# How a Nanobody Meets a Helical Face of Ribosomal Protein uL22

The target is the large ribosomal subunit protein uL22, shown here as a sequence that may be only one domain: MIKKSEMTKKAIAHGKYIRGSASKVRRVLDQIRGKSYRDALIMLEFMPYRSTDPITKVLRSAVANAEHNLGMEPSSLVISSASADNGPVMKRFRPRAQGRAFSIKKQTCHISISVESAPNQTNTEAQN

The binder is a nanobody, a single antibody domain of 120 residues, numbered sequentially along the chain: QVQLQESGGGLVQPGGSLRLSCAASGSVDIIYIMGWYRQAPGKQREQVATILRDGIIRYADSVKGRFTISRDNAKNTVYLQMNSLKPEDTAVYYCNAGYFDSSFRLERSWGQGTQVTVSS

Predicted structure:
């Protein structure tokens, strides 16, 4: 049995303090995890959810990192991990005119997306 | 570099029908996403219907069962058949196309919009 190499290079990007619910974001991330970059972009553009915009931006940043730093082709990339964590709840309270400006709690989340080029399917000599 | 030309808008009574068309032109190999969005006065632009090159379709809940989207990939043209029109369907309808540029970025082009007015 030939074991798959664990020397896969990955590129990651983060989006911090993204306005929105982490649980809603996770549902979208579950849909794109494991997909190619092209298919993920098409799926995110297809979805009618507001949370797709920040996800798309983080995904594009991860791909740009892979292309720029690792020399990877965007057409070969797959999403290897995608996660969201709860961020701080942002409260804005400005009690001057009262009633409108201070009643809002803003949930935030942090998004992390990793992409990798699939290793060569016959790359068995890269074992340590 | 994709130009979109919409047609088919107009004034129609409630319960009536209209068919919108949008032809894409310009130097692009494949248009993966085509669709229709609308914007009523004072409201945000909203997705109405989207169709992928492989035929997968999504409708807004407010138009399901009344609107039908289709596309002709050879002509790079998308159609929206609007039946059982209601006054709340009154809006400017925008065609949209999604395609990948030479940097593998998903680009979106928008038409200028066509007015649909549903009133007695």

uL22 is a structural protein of the ribosome's large subunit. The site lies mostly on helices, which supply Tyr37, Arg38, Leu41, Ile42, Met43, Glu45, Phe46, Arg60, Pro74 and Ser75, while Met47 and Pro48 come from a loop. It is a mixed surface: greasy around Leu41, Ile42 and Phe46, basic at Arg38 and Arg60, acidic at Glu45.

The nanobody reaches it with its three variable loops, CDR1, CDR2 and CDR3. In the starting model, binder Tyr32 hydrogen-bonds to target Arg38, Leu52 and Phe100 cover greasy ground, and Arg108 forms a salt bridge with Glu45. Structures and binding effects alike are computed from models, and no experiment has yet tested them.

Each candidate below is compared with the working design, meaning the best one so far.

## 1. Phenylalanine 100 to serine

The first candidate replaces phenylalanine 100, in CDR3, with serine, and is predicted to impair binding. In the working design, Phe100 lies against target Arg38, Leu41 and Ile42. The model finds no reliable placement for the serine variant, so its new contacts are unknown. A likely reason is that serine, small and polar, cannot replace the greasy surface of the ring. Phe100 stays.

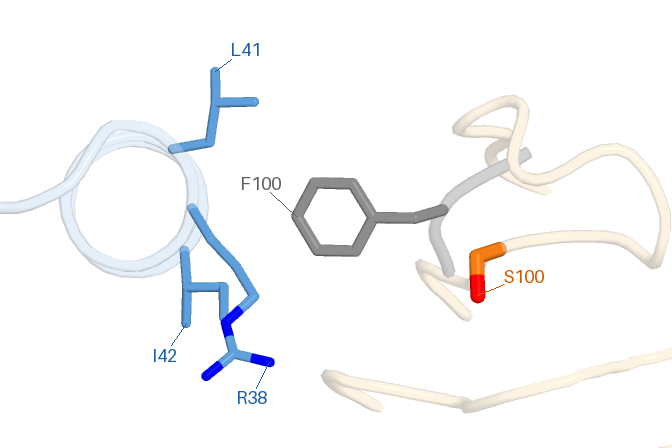
Phenylalanine 100 (gray) to serine (orange), laid onto the earlier design's pose, with target residues Arg38, Leu41 and Ile42 in blue. Here and below, any dashes link polar atoms that lie close in one sampled model; the text goes by what most predictions agree on, which may be fewer bonds.

## 2. Phenylalanine 100 to isoleucine

Here phenylalanine 100 becomes isoleucine, which keeps the position greasy but gives up the aromatic ring. This candidate is predicted to bind worse. The old side chain touches Arg38, Leu41 and Ile42 of the target; the new one has no trustworthy modeled position. Isoleucine's smaller, non-aromatic side chain may cover the patch less well in this setting. The working design is unchanged.

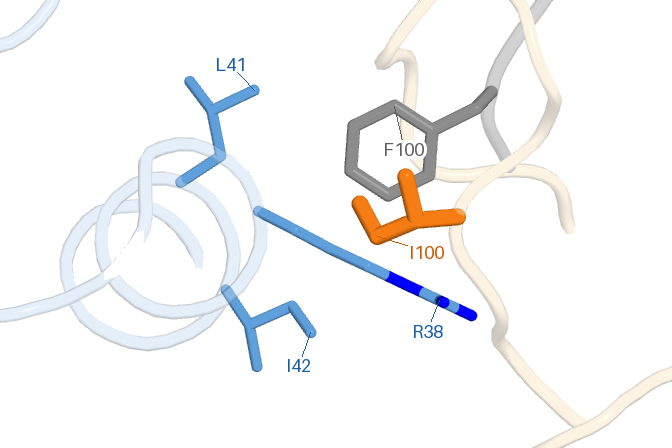
Phenylalanine 100 to isoleucine, beside target Arg38, Leu41 and Ile42.

## 3. Arginine 105 to tryptophan

Arginine 105, also in CDR3, is exchanged for tryptophan, and predicted binding stays about the same. The original arginine sits near target Arg60, a pairing of like charges. Tryptophan removes that clash and rests against Arg60 instead, but neighboring binder Phe104 loses its contacts with target Tyr37 and Arg38. Gain and loss may roughly cancel. The substitution is not carried forward.

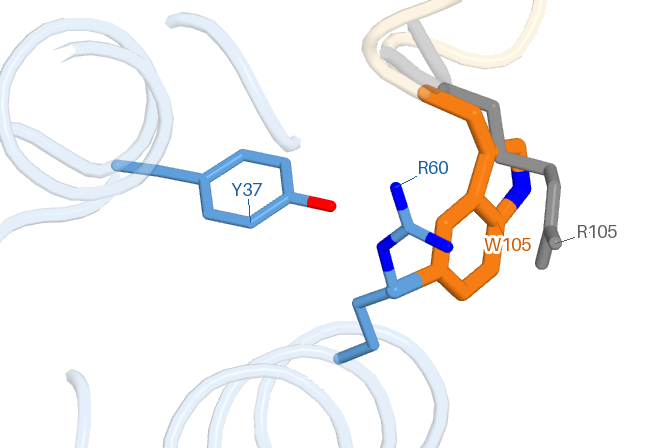
Arginine 105 to tryptophan, with target Tyr37 and Arg60.

## 4. Phenylalanine 100 to tyrosine

Tyrosine now takes the place of phenylalanine 100, a change that keeps the ring and adds a hydroxyl group. The candidate is predicted to diminish binding. Phe100 contacts Arg38, Leu41 and Ile42, whereas the tyrosine variant yields no dependable pose to compare. The added polar group may be unwelcome beside Leu41 and Ile42, so an aromatic ring alone does not seem to be enough. Phe100 remains.

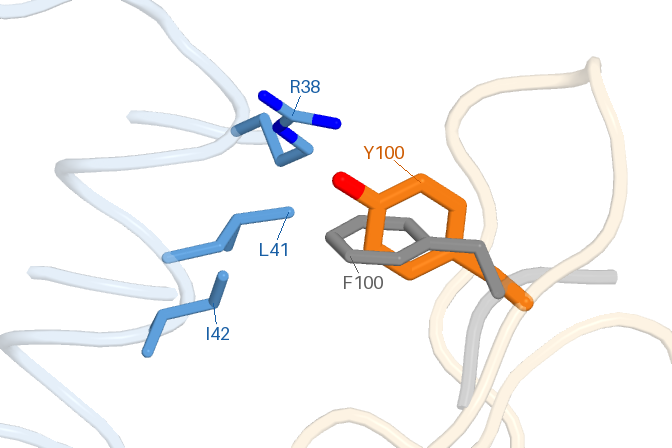
Phenylalanine 100 to tyrosine, laid onto the earlier design's pose, with target Arg38, Leu41 and Ile42.

## 5. Leucine 52 to asparagine, isoleucine 56 to valine, arginine 58 to serine

Three CDR2 substitutions arrive together: leucine 52 to asparagine, isoleucine 56 to valine and arginine 58 to serine. Together they are predicted to impair binding. Beforehand, Leu52 covers target Ile42 and Phe46, Ile56 touches Phe46, and Arg58 contacts Phe46 and Pro48 while hydrogen-bonding to the backbone of Phe46. The new contacts cannot be modeled with confidence. The set trims both greasy and polar reach around Phe46, which may explain the loss, but no single change can be blamed. None is kept.

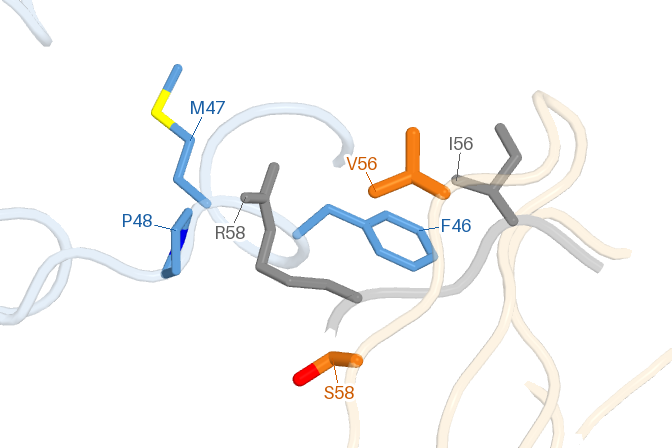
Arginine 58 to serine and isoleucine 56 to valine, near target Phe46, Met47 and Pro48.

## 6. Leucine 52 to phenylalanine

Leucine 52 alone is changed to phenylalanine, and the result is predicted to bind worse. Leucine lies against target Ile42 and Phe46. Phenylalanine is also greasy, but it is larger and flat, and its placement is uncertain. The extra bulk may not fit this spot. Leu52 is retained.

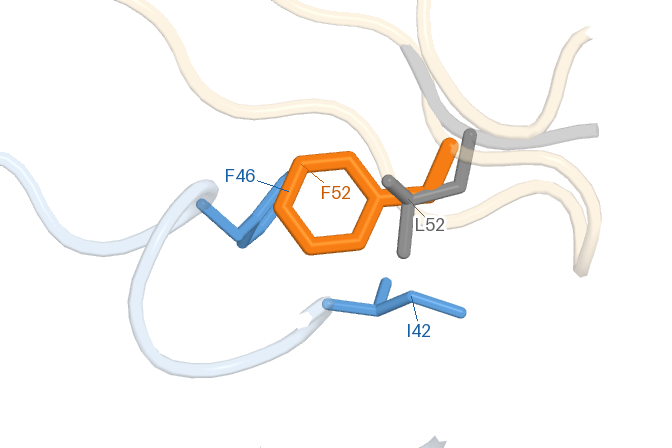
Leucine 52 to phenylalanine, laid onto the earlier design's pose, with target Ile42 and Phe46.

## 7. Isoleucine 33 to asparagine, phenylalanine 100 to glutamate, arginine 108 to glutamine

This candidate combines isoleucine 33 to asparagine in CDR1 with phenylalanine 100 to glutamate and arginine 108 to glutamine in CDR3. It is predicted to diminish binding. The working design has Ile33 against target Ile42 and Glu45, Phe100 against Arg38, Leu41 and Ile42, and Arg108 in a salt bridge with Glu45. No firm pose shows what replaces these contacts. Two greasy residues become polar or charged and a positive charge facing Glu45 disappears, a plausible joint cause that cannot be divided among the three. All are dropped.

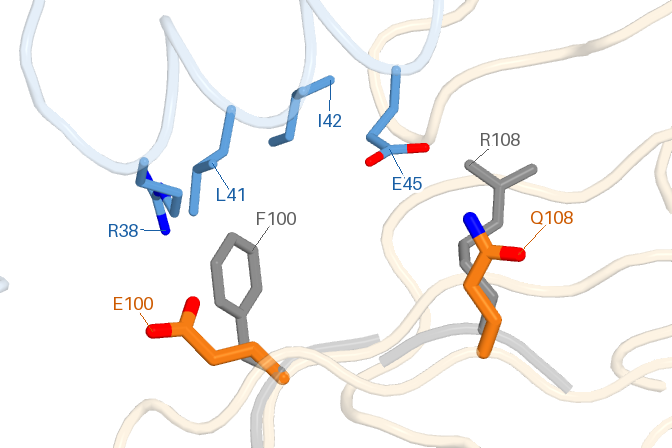
Phenylalanine 100 to glutamate and arginine 108 to glutamine, laid onto the earlier design's pose, with target Arg38, Leu41, Ile42 and Glu45.

## 8. Leucine 52 to isoleucine

Leucine 52 becomes isoleucine, a side chain of the same size and similar greasiness, yet the candidate is predicted to impair binding. Leucine's contacts are with target Ile42 and Phe46; those of isoleucine remain unresolved. The contacts therefore do not explain the result, though the different branching of the side chain may matter. Leu52 stays.

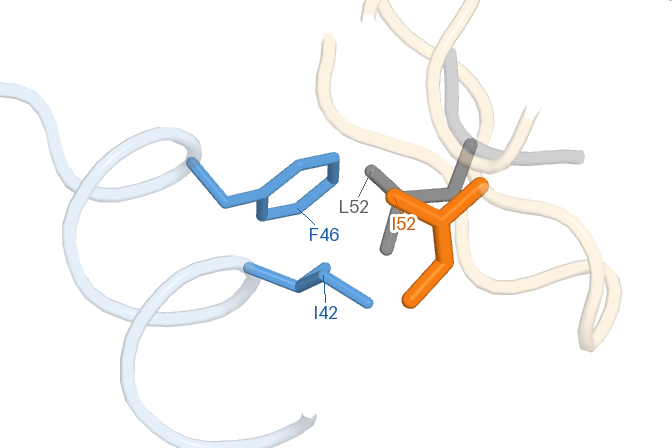
Leucine 52 to isoleucine, with target Ile42 and Phe46.

## 9. Tyrosine 32 to aspartate

In CDR1, tyrosine 32 gives way to aspartate, and the change is predicted to improve binding. Tyrosine hydrogen-bonds to target Arg38 and packs against Arg38 and Ile42. Aspartate forms a salt bridge with Arg38 and still touches Ile42. An acidic side chain suits a basic partner, which probably outweighs the lost ring, even though binder Arg53 now sits near Arg38 with the same charge. The working design now carries Asp32.

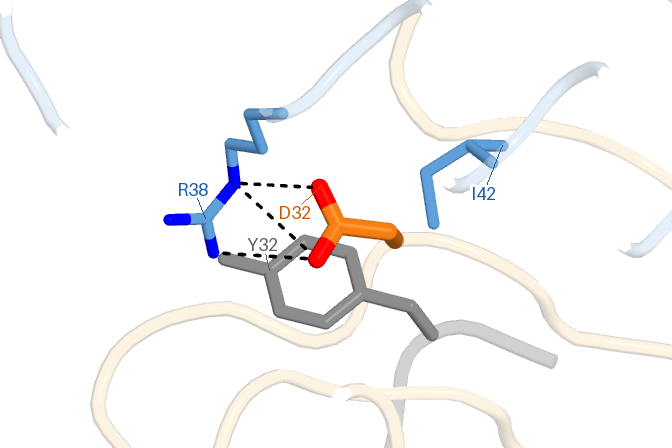
Tyrosine 32 to aspartate, with target Arg38 and Ile42.

## 10. Isoleucine 56 to leucine

Isoleucine 56, in CDR2, is swapped for leucine, and this candidate is predicted to bind better. In the current working design the isoleucine has no steady contact with the target; leucine rests against Phe46. The benefit probably comes from this added greasy contact. Leu56 joins Asp32 in the working design.

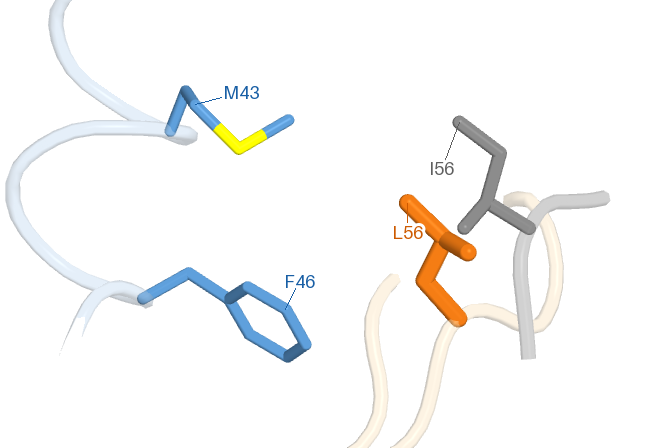
Isoleucine 56 to leucine, with target Met43 and Phe46.

## 11. Serine 102 to glutamate

Serine 102, in CDR3, is replaced by glutamate, with almost no predicted effect on binding. Neither residue holds a steady contact with uL22. Binder Leu106 does gain a contact with target Ile42, but this brings no visible benefit. A side chain that stays clear of the target may simply have little direct influence. Ser102 is kept.

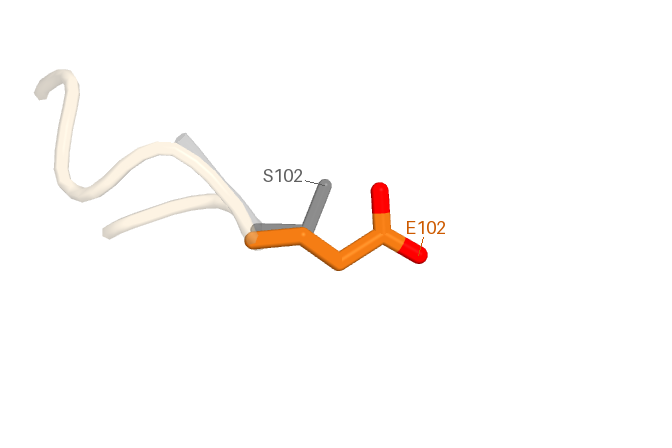
Serine 102 to glutamate, with no target residue close enough to be drawn.

## 12. Phenylalanine 100 to isoleucine, serine 103 to arginine, glutamate 107 to leucine

Three CDR3 substitutions come together: phenylalanine 100 to isoleucine, serine 103 to arginine and glutamate 107 to leucine. The trio is predicted to boost binding. Ile100 covers the same target residues as Phe100 did, Arg38, Leu41 and Ile42, while positions 103 and 107 make no steady target contact before or after. Elsewhere, binder Phe104 gains a contact with Leu41 and a hydrogen bond from its backbone to Arg60.

Those gains may account for the improvement, but the share of each substitution is unknown. Isoleucine 100 alone looked unfavorable in the starting design, so its value appears to depend on its surroundings. All three are carried forward.

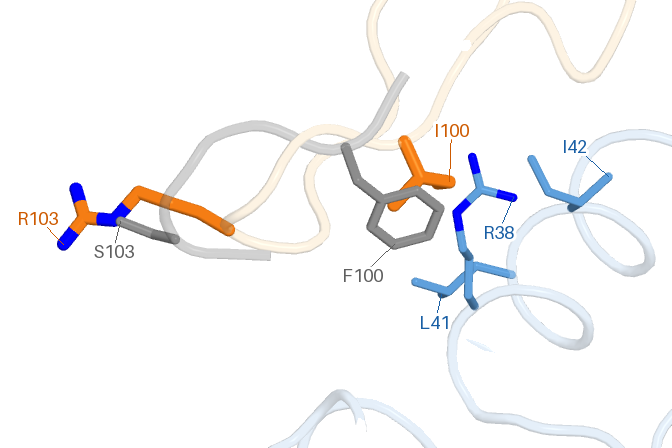
Phenylalanine 100 to isoleucine and serine 103 to arginine, with target Arg38, Leu41 and Ile42.

## 13. Aspartate 32 to arginine, leucine 56 to tyrosine, arginine 58 to threonine

This candidate changes aspartate 32 to arginine, leucine 56 to tyrosine and arginine 58 to threonine, and is predicted to bind far worse. Asp32 had a salt bridge with target Arg38. Arg32 instead brings like charge to Arg38, though it packs there and on Ile42 and finds a new salt bridge with target Asp39. Tyr56 hydrogen-bonds to target Gln31 and keeps Met43 but loses Phe46, and Thr58 loses the contacts Arg58 made with Phe46 and Pro48.

The whole pose shifts, so several causes are entangled; the reversed charge at position 32 is a likely contributor. The working design stands.

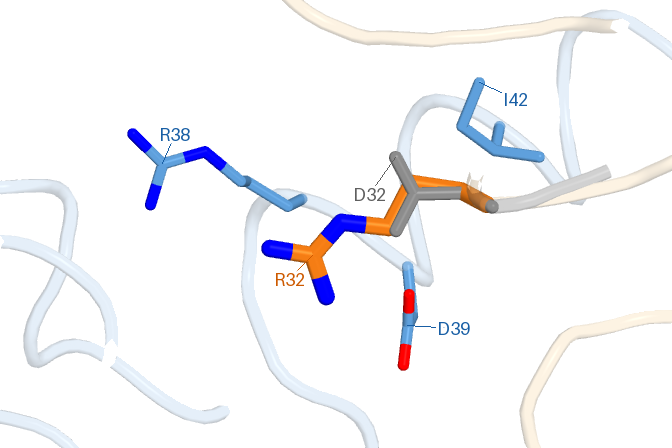
Aspartate 32 to arginine, with the old binder laid onto the new pose, beside target Arg38, Asp39 and Ile42.

## 14. Arginine 53 to tyrosine, glycine 98 to alanine, tyrosine 99 to tryptophan

Arginine 53 in CDR2 becomes tyrosine, while glycine 98 and tyrosine 99, at the start of CDR3, become alanine and tryptophan. Together they are predicted to improve binding. None of the three positions steadily touches the target before or after. Around them, binder Ile33 gains a contact with target Phe46, the backbone of Ile100 hydrogen-bonds to Arg38, and Leu52 lets go of Ile42. The effect may thus be indirect, and the contacts do not show which substitution matters. All three enter the working design.

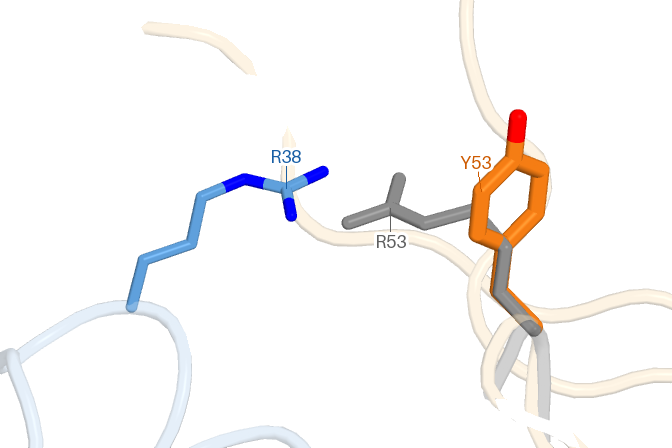
Arginine 53 to tyrosine, with target Arg38.

## 15. Aspartate 32 to leucine

Aspartate 32 alone is changed to leucine, and binding is predicted to be greatly impaired. Leucine keeps the contact with target Ile42 but cannot form the salt bridge with Arg38. Because nothing else is altered, the missing negative charge is the most likely reason. Asp32 is retained.

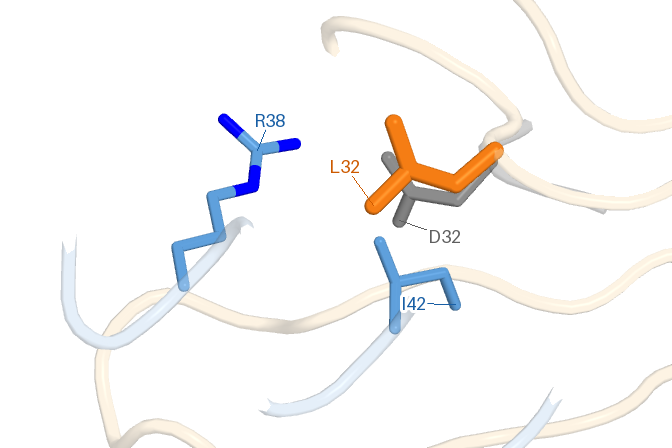
Aspartate 32 to leucine, with target Arg38 and Ile42.

## 16. Aspartate 32 to tyrosine, arginine 58 to asparagine, isoleucine 100 to phenylalanine

The set here is aspartate 32 to tyrosine, arginine 58 to asparagine and isoleucine 100 to phenylalanine, and it is predicted to diminish binding severely. Tyr32 touches Ile42 but lacks the salt bridge with Arg38. Asn58 hydrogen-bonds to the backbone of Phe46 yet loses Pro48. Phe100 covers the same three residues as Ile100, without the backbone hydrogen bond to Arg38. Binder Phe104 also loses Leu41 and its backbone hydrogen bond to Arg60, while Leu106 and Arg108 gain packing on Leu41 and Glu45.

Losing the charge pair at Arg38 probably contributes, but the three changes cannot be separated. None is adopted.

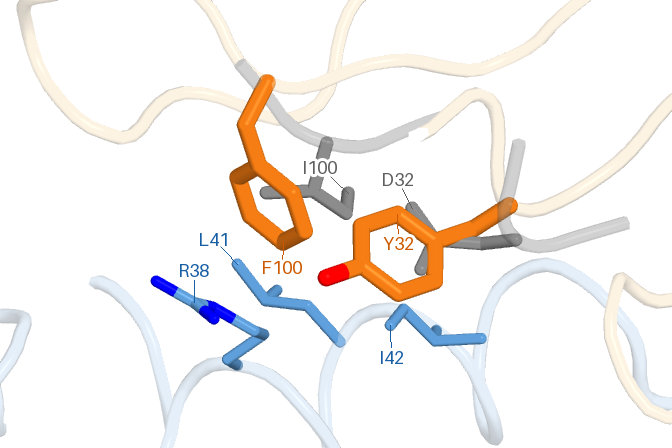
Isoleucine 100 to phenylalanine and aspartate 32 to tyrosine, with target Arg38, Leu41 and Ile42.

## The final design

The best design overall is the one reached with candidate 14, predicted to bind far better than the start. It carries Asp32, Tyr53, Leu56, Ala98, Trp99, Ile100, Arg103 and Leu107: QVQLQESGGGLVQPGGSLRLSCAASGSVDIIDIMGWYRQAPGKQREQVATILYDGLIRYADSVKGRFTISRDNAKNTVYLQMNSLKPEDTAVYYCNAAWIDSRFRLLRSWGQGTQVTVSS

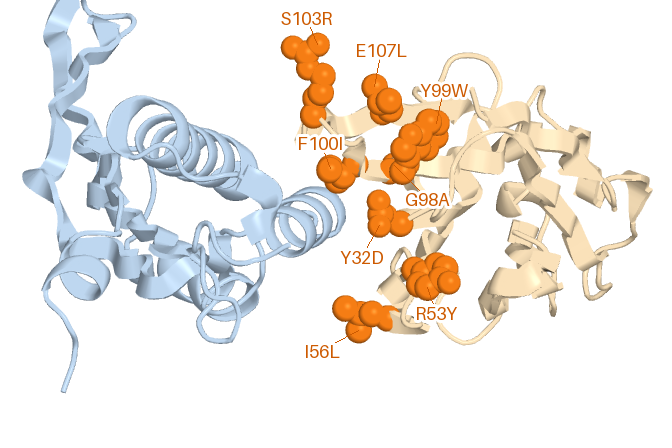
The whole final complex, with uL22 in pale blue, the nanobody in pale orange and the side chains that differ from the start as orange spheres.

## What this target wants from a binder

The predictions favor an acidic side chain at binder position 32, facing target Arg38. Aspartate improves on tyrosine there, leucine alone is much worse, and arginine and tyrosine both appear in sets that fare far worse.

Around Ile42 and Phe46, they favor leucine at 52 and 56. Position 52 seems sensitive to shape, since neither isoleucine nor phenylalanine serves as well. Ile33 and Thr50 add contacts here, and asparagine at 33 appears only in a weaker set.

Position 100 needs a greasy side chain over Leu41 and Ile42, but the best choice depends on context: phenylalanine in the starting design, isoleucine within the later set. Serine and tyrosine look unfavorable there.

Arginine seems worth keeping at 58, beside Phe46 and Pro48, and at 108, opposite Glu45, though their replacements were tried only in combination. Phe104 and Leu106 also carry contacts but were never varied.

What to avoid, above all, is losing the negative charge opposite Arg38. Polar replacements on the greasy patch also look risky. Finally, residues that never touch uL22 may still matter, as the sets that include positions 53, 98, 99, 103 and 107 suggest, but their individual roles remain open.